Reshaping a nanobody against a bacterial Roadblock/LAMTOR2 domain

The target is a bacterial Roadblock/LAMTOR2 domain-containing protein. Its binding site spans a helix, neighboring strands and the loops around them. The binder is a nanobody of 116 residues.

Target sequence: MTINTAKLESILQNFVTGASDVQGAALVSPDGLPLASSLPGEMDEERVSAMSAAMLSLGERIGSELARGFLDRIFVEGDQGYGILTNCGEYAVLLVLASKAAKQGVLMLEIKRVIPELKAALN

Starting nanobody sequence: QLQLVESGGGLVQAGGSMRLSCAASGSISGLAMGWHRQAPGKQRELVAAISGGVTKYDDSVKGRFTISRDNTKNTVYLQMNSLKVEDTAVYYCARFYMGGRGLIYWGQGTQVTVSS

Predicted complex (target, then binder):
Amino acid sequence: MTINTAKLESILQNFVTGASDVQGAALVSPDGLPLASSLPGEMDEERVSAMSAAMLSLGERIGSELARGFLDRIFVEGDQGYGILTNCGEYAVLLVLASKAAKQGVLMLEIKRVIPELKAALN
Amino acid sequence: QLQLVESGGGLVQAGGSMRLSCAASGSISGLAMGWHRQAPGKQRELVAAISGGVTKYDDSVKGRFTISRDNTKNTVYLQMNSLKVEDTAVYYCARFYMGGRGLIYWGQGTQVTVSS
Repeated sequence: MTINTAKLESILQNFVTGASDVQGAALVSPDGLPLASSLPGEMDEERVSAMSAAMLSLGERIGSELARGFLDRIFVEGDQGYGILTNCGEYAVLLVLASKAAKQGVLMLEIKRVIPELKAALN
Repeated sequence: QLQLVESGGGLVQAGGSMRLSCAASGSISGLAMGWHRQAPGKQRELVAAISGGVTKYDDSVKGRFTISRDNTKNTVYLQMNSLKVEDTAVYYCARFYMGGRGLIYWGQGTQVTVSS
């Protein structure tokens, strides 16, 4: 499988600019390797990817060890906005950064819409 | 990266039983683990998964297959009872991360052939 970074970055850029209240997005391997991103200029893609992998690892352990079952998504809510980590196929997870103004229902629908595009480009 | 080695497959008559084993190269404590299978000409499909005692099964195997794990041996098991010809497939052990479709690490698989 060959990863087309330029296509993935194009999809992410269109998602960030087109979706309501989305401030950034990153596609990351579960091991913390950056695959593609559209992030604000001062955010480090490698650090964001490493943090995403660490969050995934801890969430997986909570699901397993605390009997929450299979991890579906991780949702971080701060007073300045949201970070959402969700599955994007067999080899990737998607981190989405959203502003405090985001409506969660709308945000989830927009994420659900972009996932198939990303999956297709990962193949 | 965790390495997974499947074993225990073979030829069995319909109605028979078989137990598959998946030996992991490191700790599986705190991980979601499971089994996929791929029949000739078909897509790989989830068979069974386990995370911290919570299990799930494909409808086609529910009641016949049981997934279990031994964390002290870093091993996942699939007990397959009342086997049917349509269970014929290569069985792959997998690690799950998220949404039942997380990152999958698998080896060469183990062939299960159910004869009528």

The target's helix presents Leu56, Glu60 and Ser64, its strands Asn87 and Val93, and its loops Pro30, Gly69 through Arg73, Glu90 and Tyr91. Numbering is sequential along each chain and follows no antibody scheme. All structures here are computer models, and the binding effects are predicted from them, not measured.

Each variant carries one or more swaps in the binder and is compared with the baseline, the best design so far. Swaps carry forward only when a variant becomes the baseline.

Does swapping Ser51 to Leu and Lys56 to Glu reduce the binder's affinity for the target?

Result: Yes, predicted affinity decreases. Both original CDR2 residues rest against target Phe70, and the variant has no reliable bound position. Added bulk or reversed charge may disturb the fit around that ring, but their effects cannot be separated.

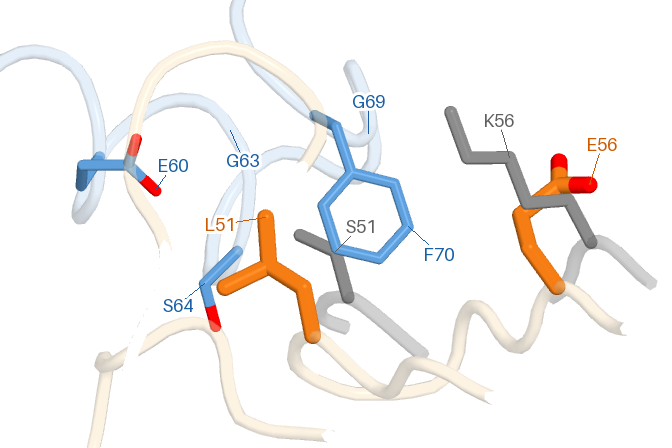
Ser51 to Leu and Lys56 to Glu near target Ser64 and Phe70, with old side chains gray, new ones orange and target residues blue. These views use one predicted model apiece and draw its polar contacts as dashes; the text follows the consensus of the predictions, so the two can differ.

What consequence does Leu103 to Val have for binding?

Result: Predicted binding becomes weaker. Leu103 in CDR3 shares a backbone hydrogen bond with target Glu90, and the variant's placement is uncertain. Valine has the same backbone groups, so this contact does not explain the loss.

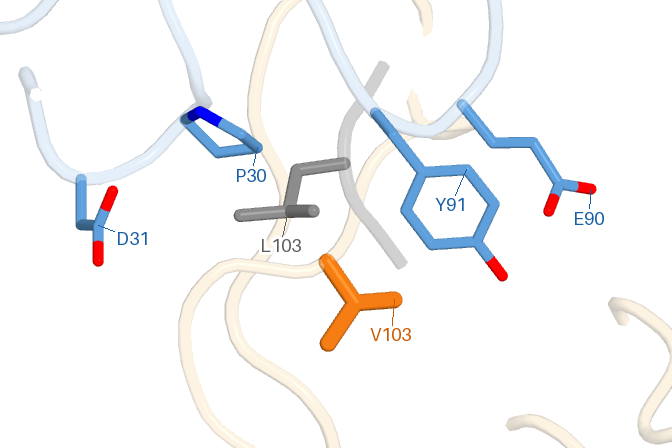
Leu103 to Val near target Glu90 and Tyr91.

Is the Lys56 to Met variant an upgrade or a downgrade for binding?

Result: A predicted downgrade. Binder Lys56 lies against target Phe70, while the methionine variant finds no convincing fit. Methionine keeps a long, flexible chain, which suggests that lysine's charged tip also matters.

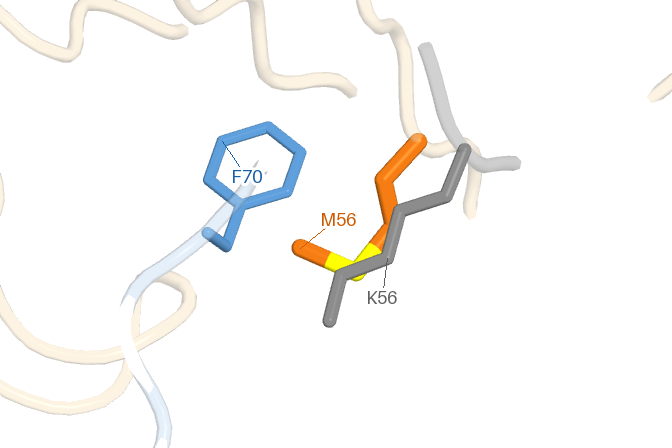
Lys56 to Met beside target Phe70.

True or false: Gly52 to Glu, Arg95 to Leu and Met98 to Trp together would boost affinity.

Result: False; predicted affinity goes down. In the baseline, the Gly52 backbone hydrogen-bonds to target Ser64, Arg95 forms a salt bridge with target Glu60, and Met98 nestles among target residues including Leu56, Leu71 and Val93. The variant cannot be placed reliably. Lost backbone freedom, the missing positive charge or crowding by tryptophan could each contribute.

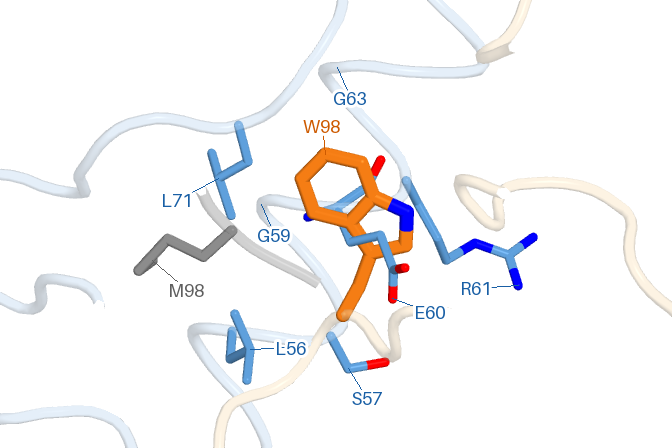
Met98 to Trp, overlaid on the baseline pose, near target Leu56, Glu60 and Leu71.

Does combining Ile50 to Leu, Val54 to Leu and Met98 to Leu reduce affinity?

Result: Yes, computed affinity falls. Beforehand, Ile50 grazes target Phe70, Val54 sits on target Gly69 and Phe70, and Met98 reaches between the target's helix and strands. No dependable complex emerges afterward. All three swaps stay hydrophobic, so shape is a likely issue.

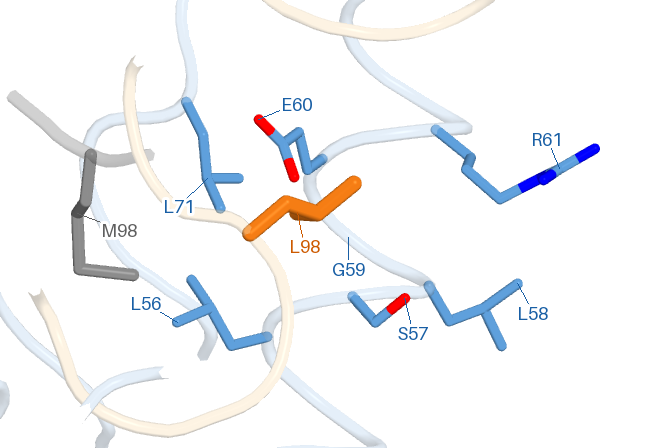
Met98 to Leu, overlaid on the baseline pose, near target Leu56, Glu60 and Leu71.

What consequence do Ser29 to Ile, Leu31 to Gln and Val54 to Ile have for binding?

Result: Predicted binding becomes stronger, and this variant is the new baseline. In CDR1, position 29 still only brushes target Glu65, while position 31 keeps a faint contact with target Ser64 and loses one with Glu60. Ile54 covers target Gly69 and Phe70 as valine did. Its extra carbon may improve that fit, but the contacts single out no swap.

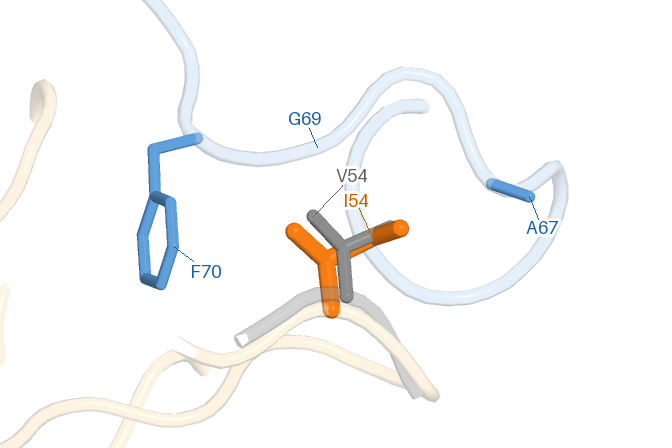
Val54 to Ile near target Ala67, Gly69 and Phe70.

Is the variant with Gly30 to Thr, Tyr97 to Met and Arg101 to His an upgrade or a downgrade?

Result: A downgrade in predicted binding. Baseline Gly30 skims the target helix, and Arg101 forms a salt bridge with target Asp72. Binder Tyr97 lies against target residues including Pro30, Leu56 and Val93, and hydrogen-bonds to the backbone of Glu90 and Ala92. The variant has no settled position, possibly because it gives up an aromatic ring and a dependable charge while adding bulk by the helix.

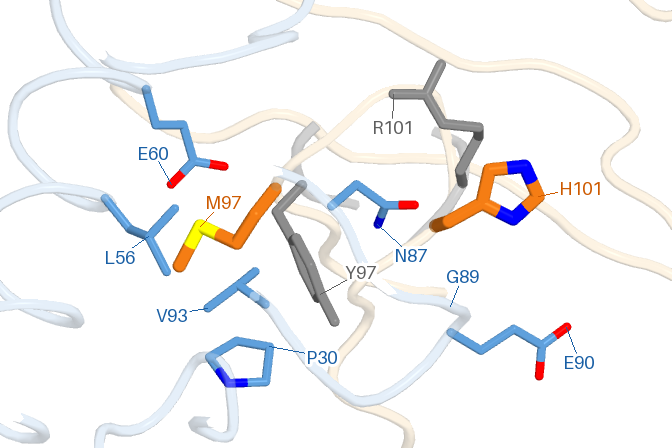
Tyr97 to Met and Arg101 to His near target Pro30, Leu56, Asn87 and Glu90.

True or false: Met98 to His would boost affinity.

Result: False; predicted affinity drops sharply. Binder Met98 fits against target Leu56, Leu71, Leu85, Thr86, Asn87 and Val93, and its backbone hydrogen-bonds to Glu60. With histidine, no clear binding arrangement appears. A rigid, polar ring probably suits this largely hydrophobic pocket much less than a flexible chain does.

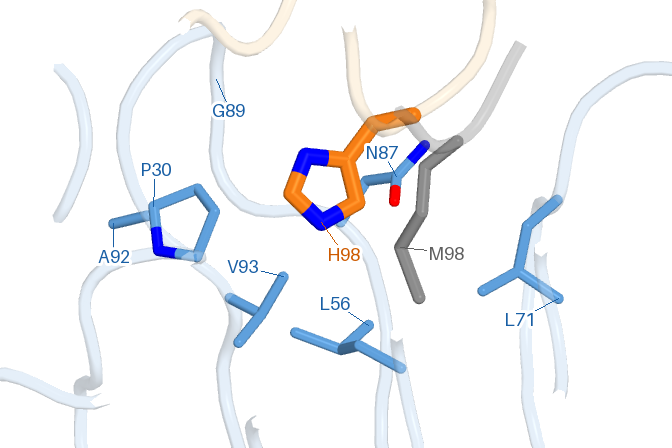
Met98 to His among target Leu56, Leu71, Asn87 and Val93.

Does combining Ala32 to Pro, Ser51 to Leu and Met98 to Leu reduce affinity?

Result: Yes, predicted affinity decreases greatly. Binder Ala32 and Ser51 both touch target Phe70, and Met98 fills the pocket by target Leu56, so two patches change at once. The variant's placement is unreliable. Both leucine swaps appeared in earlier losses, but neither has been tested alone, and proline may also strain CDR1.

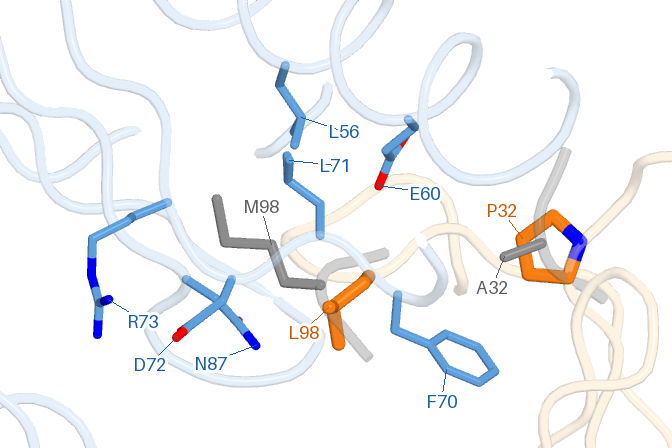
Met98 to Leu and Ala32 to Pro near target Leu56, Phe70 and Leu71.

What consequence do Ile50 to Tyr and Ile54 to Phe have for binding?

Result: Essentially none; predicted binding is about the same, and the baseline stays. Position 50 still only grazes target Phe70. Phe54 keeps contact with target Gly69 but trades Phe70 for Ala67, and binder Gly99 loses its backbone hydrogen bond with target Leu71. The gains and losses may cancel.

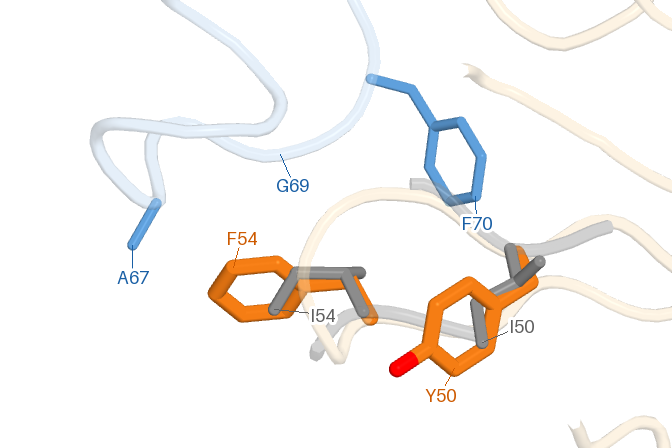
Ile54 to Phe and Ile50 to Tyr near target Ala67, Gly69 and Phe70.

Is the variant with Phe96 to Leu and Ile104 to Met an upgrade or a downgrade?

Result: A predicted upgrade, which becomes the baseline. In CDR3, Phe96 has no consistent target contact, whereas Leu96 lightly touches target Glu60. Met104 keeps isoleucine's contact with target Pro30 and extends to Asp31. That longer reach may help, although neither swap is isolated.

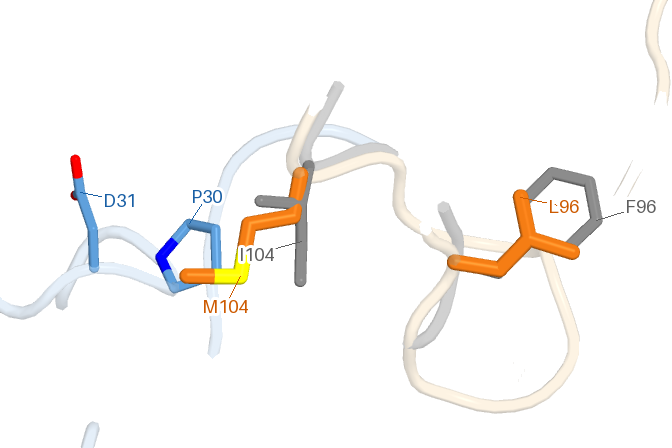
Ile104 to Met and Phe96 to Leu, with target Pro30 and Asp31.

True or false: Ser51 to Arg, Leu96 to Ile and Gly99 to Arg together would boost affinity.

Result: False; computed affinity falls steeply. In the baseline, Ser51 sits against target Phe70, Leu96 brushes target Glu60, and Gly99 pairs its backbone with that of target Leu71. The variant yields no trustworthy complex. Long, charged arginines may not fit where small residues approach the target so closely.

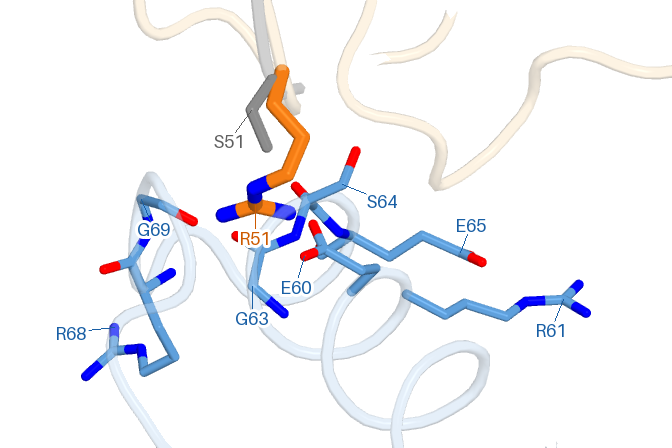
Ser51 to Arg, overlaid on the baseline pose, near target Glu60, Ser64 and Gly69.

Does Tyr97 to Phe reduce affinity?

Result: No, predicted affinity increases, and the swap joins the baseline. Without the hydroxyl, the residue loses its hydrogen bonds to the backbone of target Glu90 and Ala92, along with its contact with Glu60. The ring stays on target Pro30, Leu56 and Val93 and now packs against Tyr91 and Ala92, while binder Met98 regains contact with target Val93. Nonpolar packing appears to be worth more here than those hydrogen bonds.

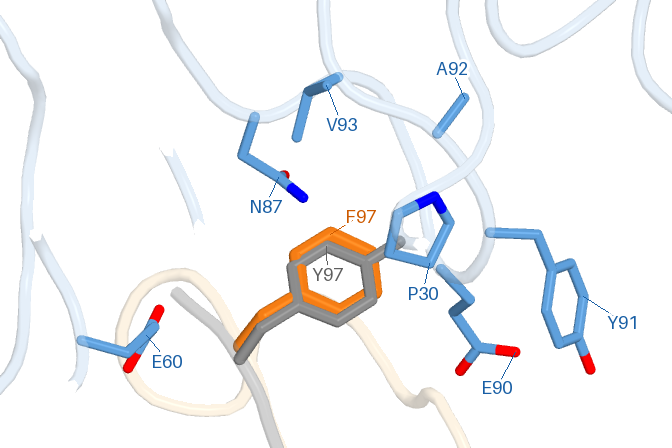
Tyr97 to Phe near target Pro30, Tyr91, Ala92 and Val93.

What consequence does Arg101 to Tyr have for binding?

Result: Modelled binding becomes weaker. Arg101 holds target Asp72 through a salt bridge and a hydrogen bond to its backbone, and rests on Asn87. Tyrosine only skims target Asn87, Gly89 and Glu90. Elsewhere, binder Ala32 gains contact with target Phe70, and binder Met104 loses target Asp31. The broken charge pair is the likeliest cause.

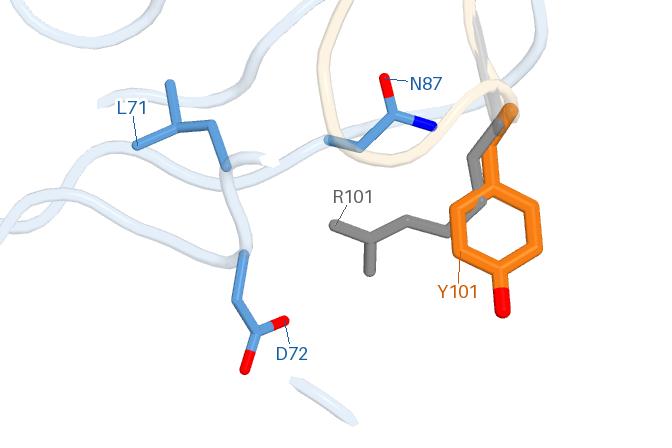
Arg101 to Tyr near target Leu71, Asp72 and Asn87.

Is the variant with Phe97 to Tyr and Met104 to Val an upgrade or a downgrade?

Result: A predicted downgrade. Tyr97 hydrogen-bonds to the target backbone from Gly89 through Ala92, but its packing shifts from Tyr91 and Ala92 to Glu60 and Glu90. The shorter Val104 keeps target Pro30 and loses Asp31, and binder Arg44 loses a hydrogen bond to target Tyr91. This agrees with the earlier preference for phenylalanine, though valine may share the blame.

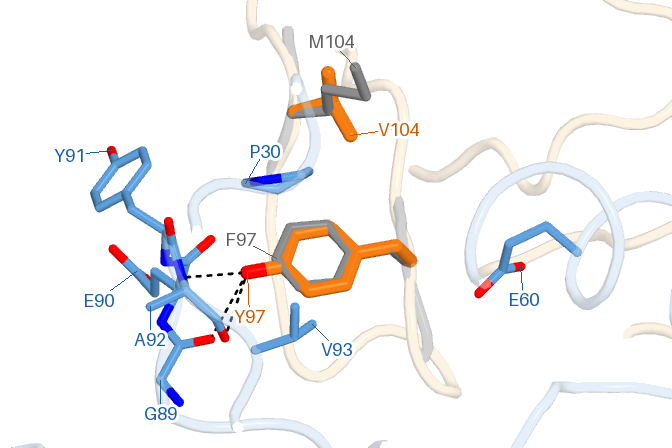
Phe97 to Tyr and Met104 to Val near target Pro30, Glu90, Tyr91 and Ala92.

True or false: Leu103 to Val would boost the current baseline's affinity.

Result: True, predicted affinity goes up, and the variant becomes the baseline. Val103 keeps the backbone hydrogen bond with target Glu90 and also packs against that residue. Binder Arg101 gains a hydrogen bond to the backbone of target Leu71, and binder Trp106 trades packing on target Tyr91 for a hydrogen bond to it. Binder Arg44 loses its links to target Glu90 and Tyr91. The same swap hurt the starting design, so its value depends on context, perhaps on the intervening CDR3 changes.

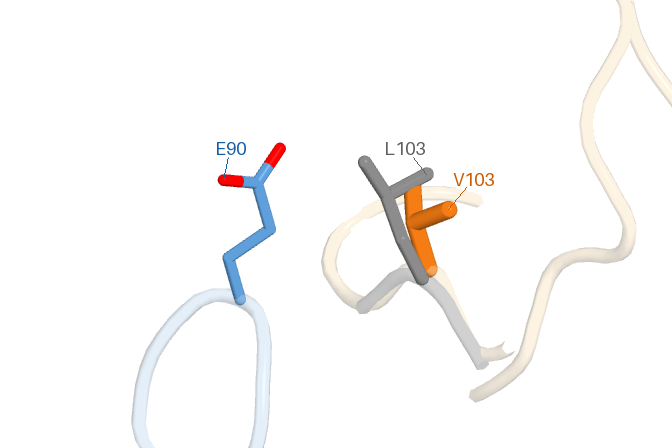
Leu103 to Val beside target Glu90.

What consequence does Gly30 to Asn have for binding?

Result: Predicted binding becomes weaker. Gly30 in CDR1 lightly touches target Glu60, Arg61, Ser64 and Glu65, whereas asparagine presses against Arg61 and Glu65. The added packing does not explain the loss. The loop may need glycine's flexibility or small size, which would also fit the earlier variant with threonine here.

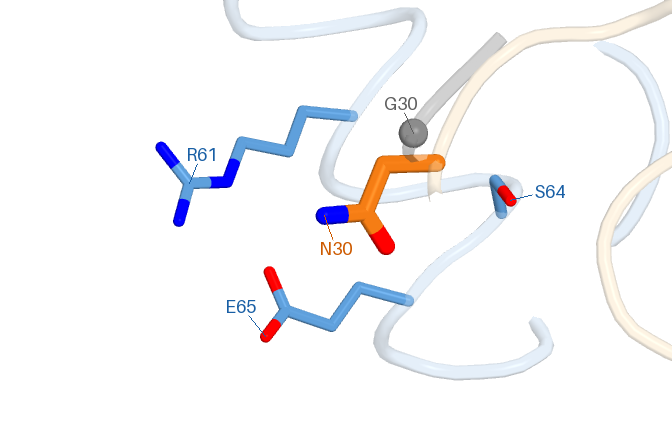
Gly30 to Asn near target Arg61, Ser64 and Glu65.

The best design overall carries Ser29 to Ile, Leu31 to Gln, Val54 to Ile, Phe96 to Leu, Tyr97 to Phe, Leu103 to Val and Ile104 to Met. Its predicted binding is far better than the starting design's, and its interface is modelled with confidence.

Final sequence: QLQLVESGGGLVQAGGSMRLSCAASGSIIGQAMGWHRQAPGKQRELVAAISGGITKYDDSVKGRFTISRDNTKNTVYLQMNSLKVEDTAVYYCARLFMGGRGVMYWGQGTQVTVSS

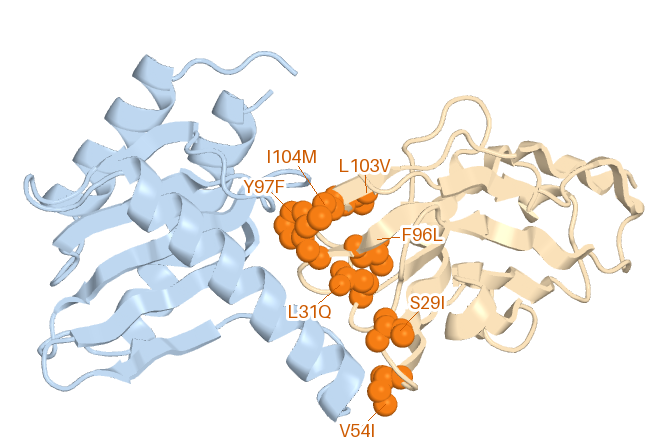
The whole final complex, with the target pale blue, the binder pale orange and side chains that differ from the start as orange spheres.

For this target, the predictions favor a hydrophobic CDR3 core: phenylalanine at binder position 97 against target Pro30, Leu56 and Tyr91 through Val93, and flexible methionine at 98 among target Leu56, Leu71 and Leu85. Around it, they favor Gly99 pairing with the backbone of target Leu71, positively charged Arg101 on target Asp72, and Met104 on target Pro30. With the other swaps in place, compact Val103 suits target Glu90, and the binder's framework Trp106 hydrogen-bonds to target Tyr91.

CDR2 supplies the other patch. In the favored design, binder Ala49, Ser51, Ile54 and Lys56 surround target Phe70, while the Gly52 backbone bonds to target Ser64. Single swaps in the binder argue against asparagine at 30, methionine at 56, histidine at 98 and tyrosine at 97 or 101. Bulky residues at 51, 52 and 99, and leucine or tryptophan at 98, also look unfavorable, though that evidence comes only from combined swaps.